User: The target is the Chromosomal replication initiator DnaA C-terminal domain-containing protein from Chryseobacterium.

Target sequence: MSDKSSVLKKVKKIVSTEVGITGAELVSQCRKQEFVYARMIFTCICNKRFGITQKEIAEYLKLKQPMISLYLSNTVKDLQHNERFRRKYNACYDRLNKLEEFHDKIEARNRILSK

Starting nanobody, numbered sequentially: QVQLVESGGGLVQAGGSLRLSCAVSGRTRSIQFLGWFRQAPGKEREFVAGIFVFPGTTYVADSAKGRFTISRDNAKNSVYLQMDSLKPEDTALYYCAASTKFLYSDDEIEKAKYYWGQGTQVTVSS

Folding the sequences together gives this model.
Amino acid sequence: MSDKSSVLKKVKKIVSTEVGITGAELVSQCRKQEFVYARMIFTCICNKRFGITQKEIAEYLKLKQPMISLYLSNTVKDLQHNERFRRKYNACYDRLNKLEEFHDKIEARNRILSK
Amino acid sequence: QVQLVESGGGLVQAGGSLRLSCAVSGRTRSIQFLGWFRQAPGKEREFVAGIFVFPGTTYVADSAKGRFTISRDNAKNSVYLQMDSLKPEDTALYYCAASTKFLYSDDEIEKAKYYWGQGTQVTVSS
Repeated sequence: MSDKSSVLKKVKKIVSTEVGITGAELVSQCRKQEFVYARMIFTCICNKRFGITQKEIAEYLKLKQPMISLYLSNTVKDLQHNERFRRKYNACYDRLNKLEEFHDKIEARNRILSK
Repeated sequence: QVQLVESGGGLVQAGGSLRLSCAVSGRTRSIQFLGWFRQAPGKEREFVAGIFVFPGTTYVADSAKGRFTISRDNAKNSVYLQMDSLKPEDTALYYCAASTKFLYSDDEIEKAKYYWGQGTQVTVSS
């Protein structure tokens, strides 16, 4: 958790890329559906996968905490009922999984080589 | 990598109960769906019960509704299948399964790629 800023930046990049928007658009106040969906996926991954608090996410997005709670509840609905949203959410999750697997391989190899 | 180890299987009389456990380890935060499947001799593997990790809701196959309950202990990274009112037709090899995808529809659950445990045998005598 000491590297929360790094996690927030990483998740922002992955989500904005998969949704097809810029990082600036993701953290903007614009209520365009694509941007709202990106913020919802970002919020869910940061909170549920990485344990970043709703308060910390709200500060990063410059939103009030009740909006973060609303994003989480609406994400459940869209994961269940919106196939396009679910596919992009799963693509973000998959890219994160692959990134972590790659980094673990590099760290394991570096440990061996530094002996 | 996700590793799954089942336990709790055995021989039980019809009408009895068993509780299966699944210990989950490895990259556990990548998991979005956990479930139990079973395979009887000469039959295809079939879904029994599952948990959607977010938001934590459960889904139980029609053949097991009202008799089986799936639960999860996040602190222990464990998944349980409480099986009550067991019937001889519940006799099967029971598998714990994990997916890194959010799954929702029956088709998605049945066709997903899973990490699998080795299985634990449940035998229900008449």

All structures and binding effects here are computed predictions, not measurements.

The first candidate makes S30R in CDR1 and T100Y in CDR3. The binder's Ser30 only grazes the target's Arg49, Tyr93 and Asn97, and Thr100 grazes the latter two. How does it fare?

Reply: Predicted affinity increases, and this becomes the running best. Arg30 forms salt bridges with the target's Glu100 and Glu101, packs against Arg49 and Asn97, and hydrogen-bonds to Tyr93 through the backbone. The binder's Arg27 gives up Glu100, while Tyr100 remains peripheral. Reaching the acidic patch probably outweighs the like charge of Arg49, though the edits are not separated here.

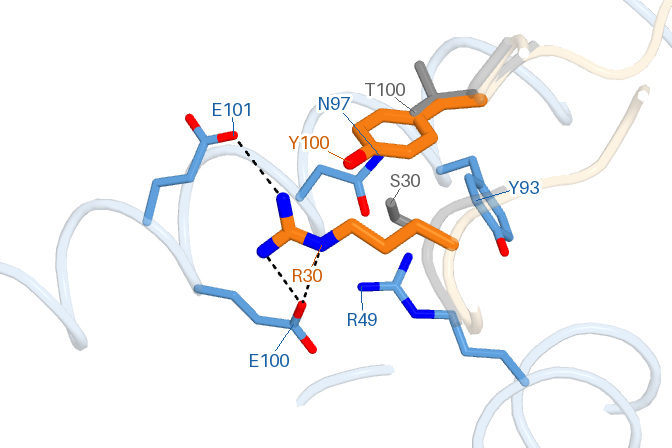
S30R and T100Y near the target's Arg49, Tyr93, Asn97, Glu100 and Glu101, with old side chains gray, new ones orange and target residues blue. The close-ups each come from a single predicted structure, whose polar contacts are dashed; some don't hold up in repeat predictions, and the text doesn't count them.

User: What about P55N with E108Y? The binder's Pro55, in CDR2, rests on the target's Val76. Glu108, in CDR3, forms a salt bridge with the target's Arg86 and lies near its Glu83.

Reply: The candidate is far inferior by the score. No reliable binding pose emerges, so there are no new contacts to read. Losing a rigid, nonpolar proline could matter, as could losing the charge that pairs with Arg86.

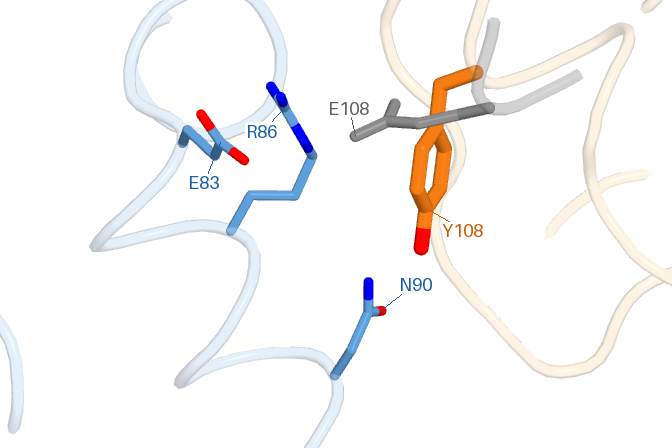
E108Y with the target's Glu83, Arg86 and Asn90.

User: Next come Y100T and F102R, both in CDR3. Tyr100 only brushes the target's Tyr93 and Asn97. Phe102 lies against its Leu79, Arg86 and Tyr89, with a backbone hydrogen bond to Asn90.

Reply: This pair underperforms badly in silico, and the nanobody cannot be placed with confidence. The starting design has a defined interface with Thr100, so suspicion falls on exchanging a well-packed ring for a positive charge beside Arg86.

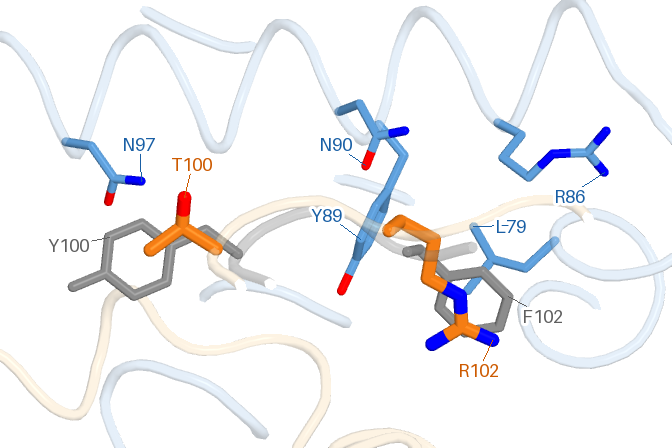
F102R and Y100T with the target's Leu79, Arg86, Tyr89, Asn90 and Asn97.

User: How does K101L do? Lys101, in CDR3, packs against the target's Asn90.

Reply: It is predicted to be harmful. Leucine still meets Asn90 and the binder's Tyr100 settles against Asn97, but its Phe54 loses the target's Leu79. Lys101 forms a salt bridge with the target's Asp94 in the starting model, so a positive charge may suit this spot even without a steady pairing.

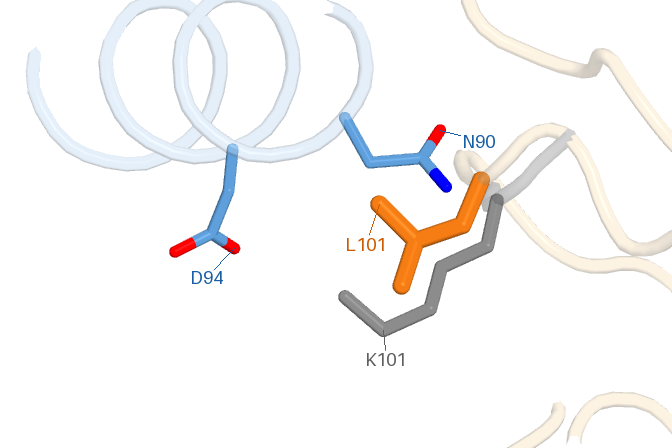
K101L with the target's Asn90 and Asp94.

User: And Y100H with Y104R? Tyr100 sits at the fringe of the target's Tyr93 and Asn97, while Tyr104, also in CDR3, packs against its Gln80 and Arg86.

Reply: Predicted affinity decreases. His100 gains a hydrogen bond to Asn97, and Arg104 keeps the tyrosine's partners, while the binder's Phe54 again loses Leu79. Placing arginine against Arg86 may cost more than the new bond returns, but either edit could be responsible.

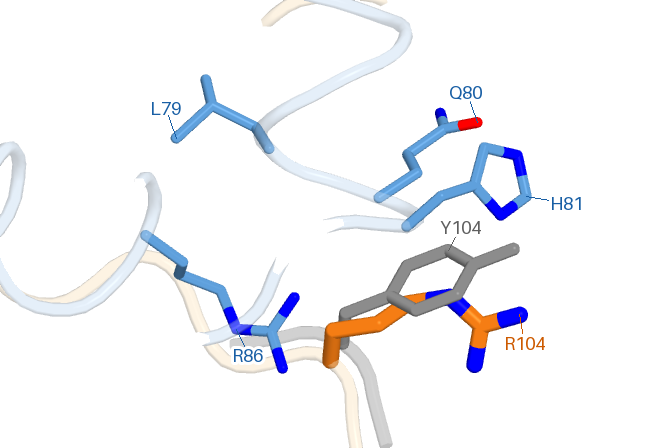
Y104R with the target's Leu79, Gln80, His81 and Arg86.

User: Suppose the edits are R30T and K101Q. Arg30 pairs with the target's Glu100 and Glu101 and touches Arg49, Tyr93 and Asn97; Lys101 leans on Asn90.

Reply: That candidate is inferior by the score. Thr30 hydrogen-bonds to Asn97 and Gln101 to Asn90, and the binder's Arg27 returns to Glu100. Still, Arg30's salt bridges are gone. Neutral hydrogen bonds seem a poor trade for positive charges along this acidic stretch of helix.

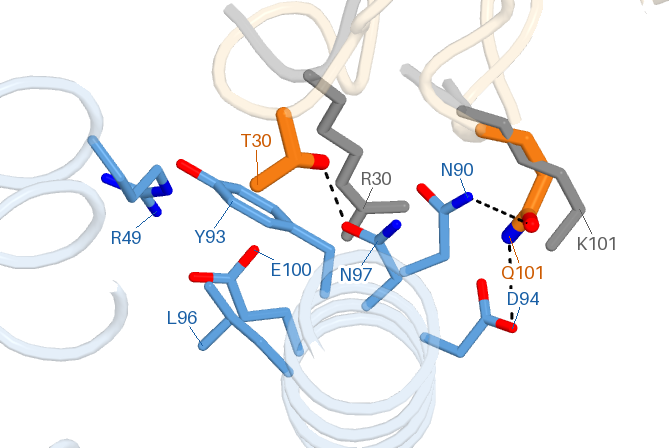
R30T and K101Q with the target's Arg49, Asn90, Tyr93, Asp94, Asn97 and Glu100.

User: What does Y104D do alone? The binder's tyrosine lies against the target's Gln80 and Arg86.

Reply: Predicted affinity falls sharply. Asp104 keeps both partners and even forms a salt bridge with Arg86, but the binder's Phe102 loses its packing against Tyr89. The broad aromatic ring probably supports this part of the interface in a way a small charged group cannot.

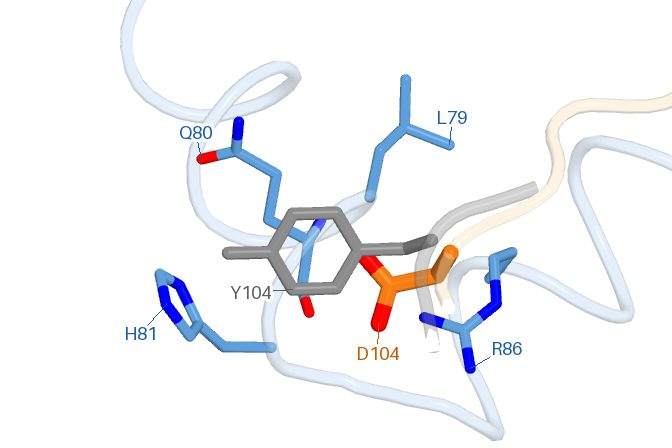
Y104D with the target's Leu79, Gln80, His81 and Arg86.

User: And F102R by itself? Phe102 contacts the target's Leu79, Arg86, Tyr89 and Asn90.

Reply: It is predicted to be very harmful, again leaving no trustworthy pose. This edit is therefore enough to account for the earlier result with Y100T. The site likely needs a nonpolar group against Leu79 and Tyr89, and Arg86 would repel another arginine.

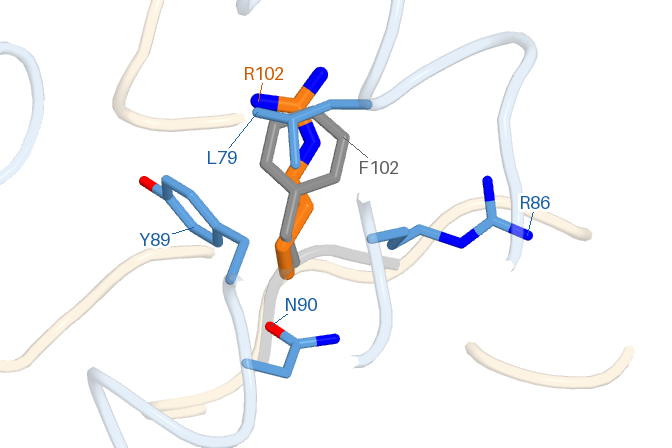
F102R with the target's Leu79, Arg86, Tyr89 and Asn90.

User: The next candidate has S105T. Ser105, in CDR3, makes no lasting contact with the target.

Reply: It outperforms the running best in silico and takes its place, adding S105T to S30R and T100Y. Thr105 just brushes the target's Arg86, while the binder's Arg30 loses its backbone hydrogen bond to Tyr93. The contacts explain little; the branched side chain may steady the loop.

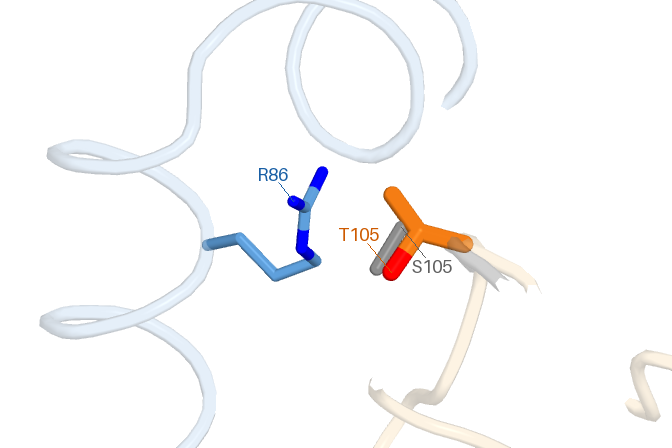
S105T with the target's Arg86.

User: What about F52Q in CDR2 with E110V in CDR3? Neither old residue touches the target consistently.

Reply: The pair is predicted to be helpful, and both edits join the running best. Neither new residue makes steady contact either. Elsewhere, the binder's Arg29 and Arg30 gain backbone hydrogen bonds to the target's Tyr93, while Gln32 loses packing on Tyr89 and Phe54 on Leu79. The effect is probably indirect, perhaps through loop shape, and cannot be assigned to one edit.

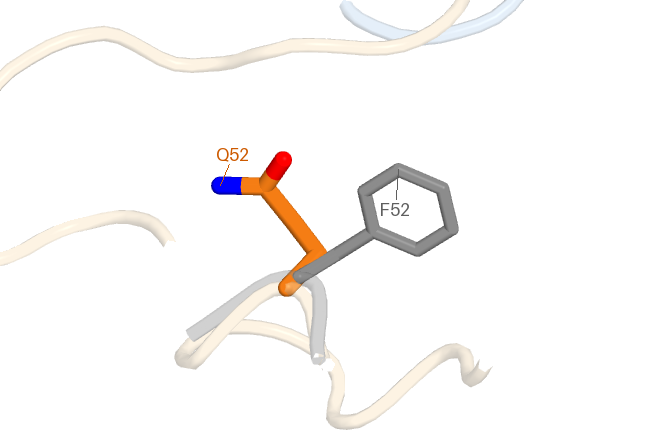
F52Q, with no target residue close enough to be drawn.

User: Now take K101L with D106E. Lys101 rests on the target's Asn90, and Asp106, in CDR3, has no regular partner on the target.

Reply: This combination underperforms in silico. Leu101 keeps Asn90, and Glu106 finds no partner. The binder's Gln32 and Tyr100 gain packing on Tyr89 and Asn97, respectively, apparently too little to make up for the lysine.

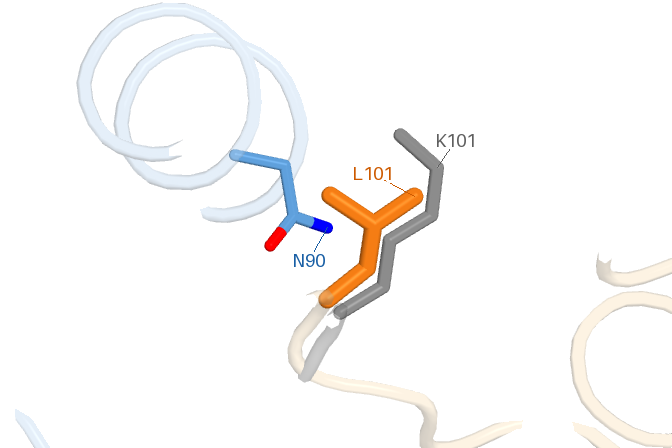
K101L with the target's Asn90.

User: How about R30S with K101L? Arg30 contacts the target's Tyr93, Asn97, Glu100 and Glu101, close to Arg49, and Lys101 touches Asn90.

Reply: Predicted affinity drops steeply. Leu101 stays on Asn90, and Ser30 is left with a hydrogen bond to Arg49. Serine removes the like-charge pairing but is neutral and too short to reach the glutamates, which likely matters more.

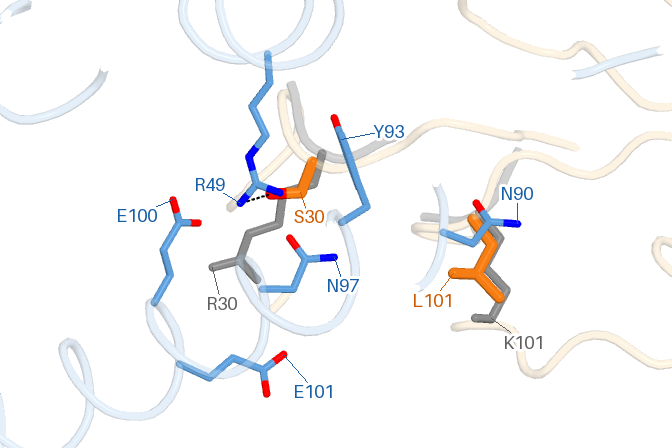
R30S and K101L with the target's Arg49, Asn90, Tyr93, Asn97, Glu100 and Glu101.

User: What if K101L is the only edit to the present running best, where Lys101 still packs on the target's Asn90?

Reply: It is inferior by the score, though less so than with R30S, which supports a real contribution from Arg30. Leucine keeps Asn90 and the binder's Tyr100 packs against Tyr93 and Asn97, but Arg30 loses its salt bridge to Glu101. Added nonpolar contact again seems not to replace the charge.

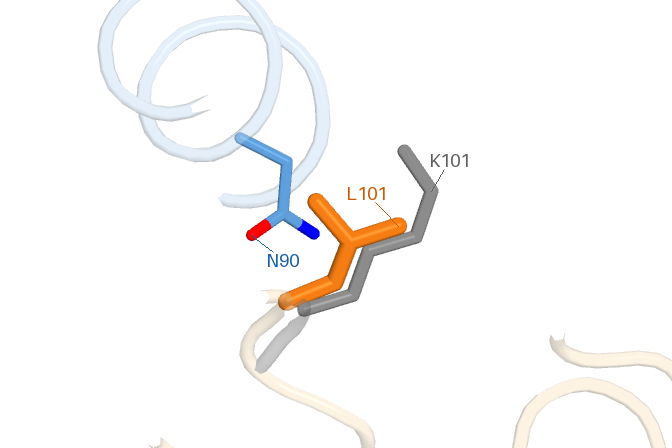
K101L with the target's Asn90.

User: Another candidate combines R27N and E108Q. Arg27, in CDR1, forms a salt bridge with the target's Asp104, and Glu108 does so with its Arg86.

Reply: The pair is predicted to be strongly harmful. Asn27 hardly reaches Asp104, Gln108 has no steady contact, and the binder's Arg29 and Arg30 lose their backbone bonds to Tyr93. Lys101 shifts from Asn90 to a salt bridge with Asp94, without rescuing the design. Neutralizing charge pairs in both loops probably loosens the fit, though each edit's share is unknown.

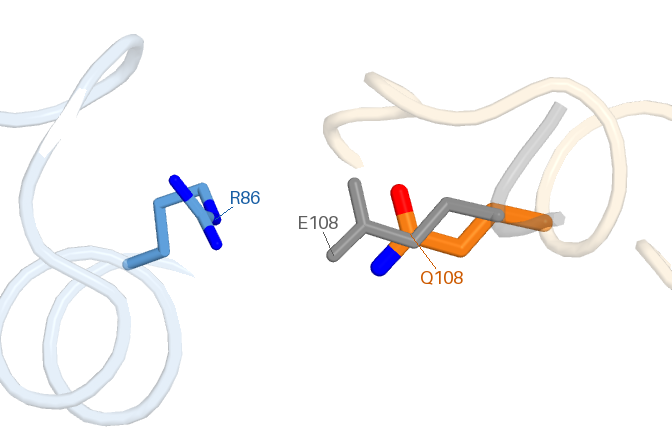
E108Q with the target's Arg86.

User: And F102L with Y104I? Phe102 packs against the target's Leu79, Gln80, Arg86 and Tyr89, with a backbone bond to Asn90. Tyr104 lies on Gln80 and Arg86.

Reply: This candidate greatly underperforms in silico. Both new residues lose Gln80: Leu102 retains its other partners, and Ile104 touches only Arg86. Hydrophobicity alone seems insufficient, perhaps because flat rings cover this surface and stack against arginine better. The two edits are not separated.

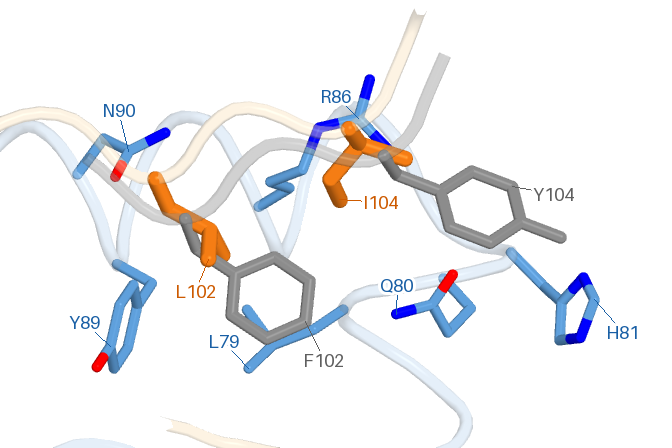
F102L and Y104I with the target's Leu79, Gln80, His81, Arg86, Tyr89 and Asn90.

User: Which design is best overall, and what does this target want?

Reply: The best carries S30R, F52Q, T100Y, S105T and E110V. It is far superior to the start by the score, and its interface is predicted with confidence.

Its sequence: QVQLVESGGGLVQAGGSLRLSCAVSGRTRRIQFLGWFRQAPGKEREFVAGIQVFPGTTYVADSAKGRFTISRDNAKNSVYLQMDSLKPEDTALYYCAASYKFLYTDDEIVKAKYYWGQGTQVTVSS

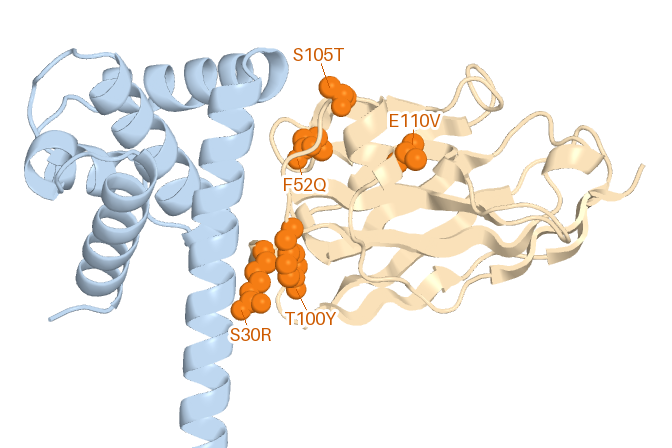
The whole final complex, with the target pale blue, the binder pale orange and side chains that differ from the start as orange spheres.

The predictions favor long, positive side chains facing the target's acidic helix: Arg30 for Glu100 and Glu101, Lys101 near Asn90 and Asp94, and probably Arg27 for Asp104. They favor aromatic rings at binder positions 102 and 104, covering the target's Leu79, Gln80, Arg86 and Tyr89, with Glu108 pairing with Arg86. Evidence for Arg27 and Glu108 comes only from paired edits.

In the model, the binder's Phe54 and Pro55 add nonpolar contact around the target's Val76, and CDR1 holds Tyr93 through backbone hydrogen bonds. Positions with little direct contact, such as 105 and the pair 52 and 110, offer room for predicted gains.

The predictions argue against putting charges in place of the CDR3 rings, swapping both rings for aliphatic groups, or neutralizing the charged contacts, even when the substitute brings a new hydrogen bond or salt bridge.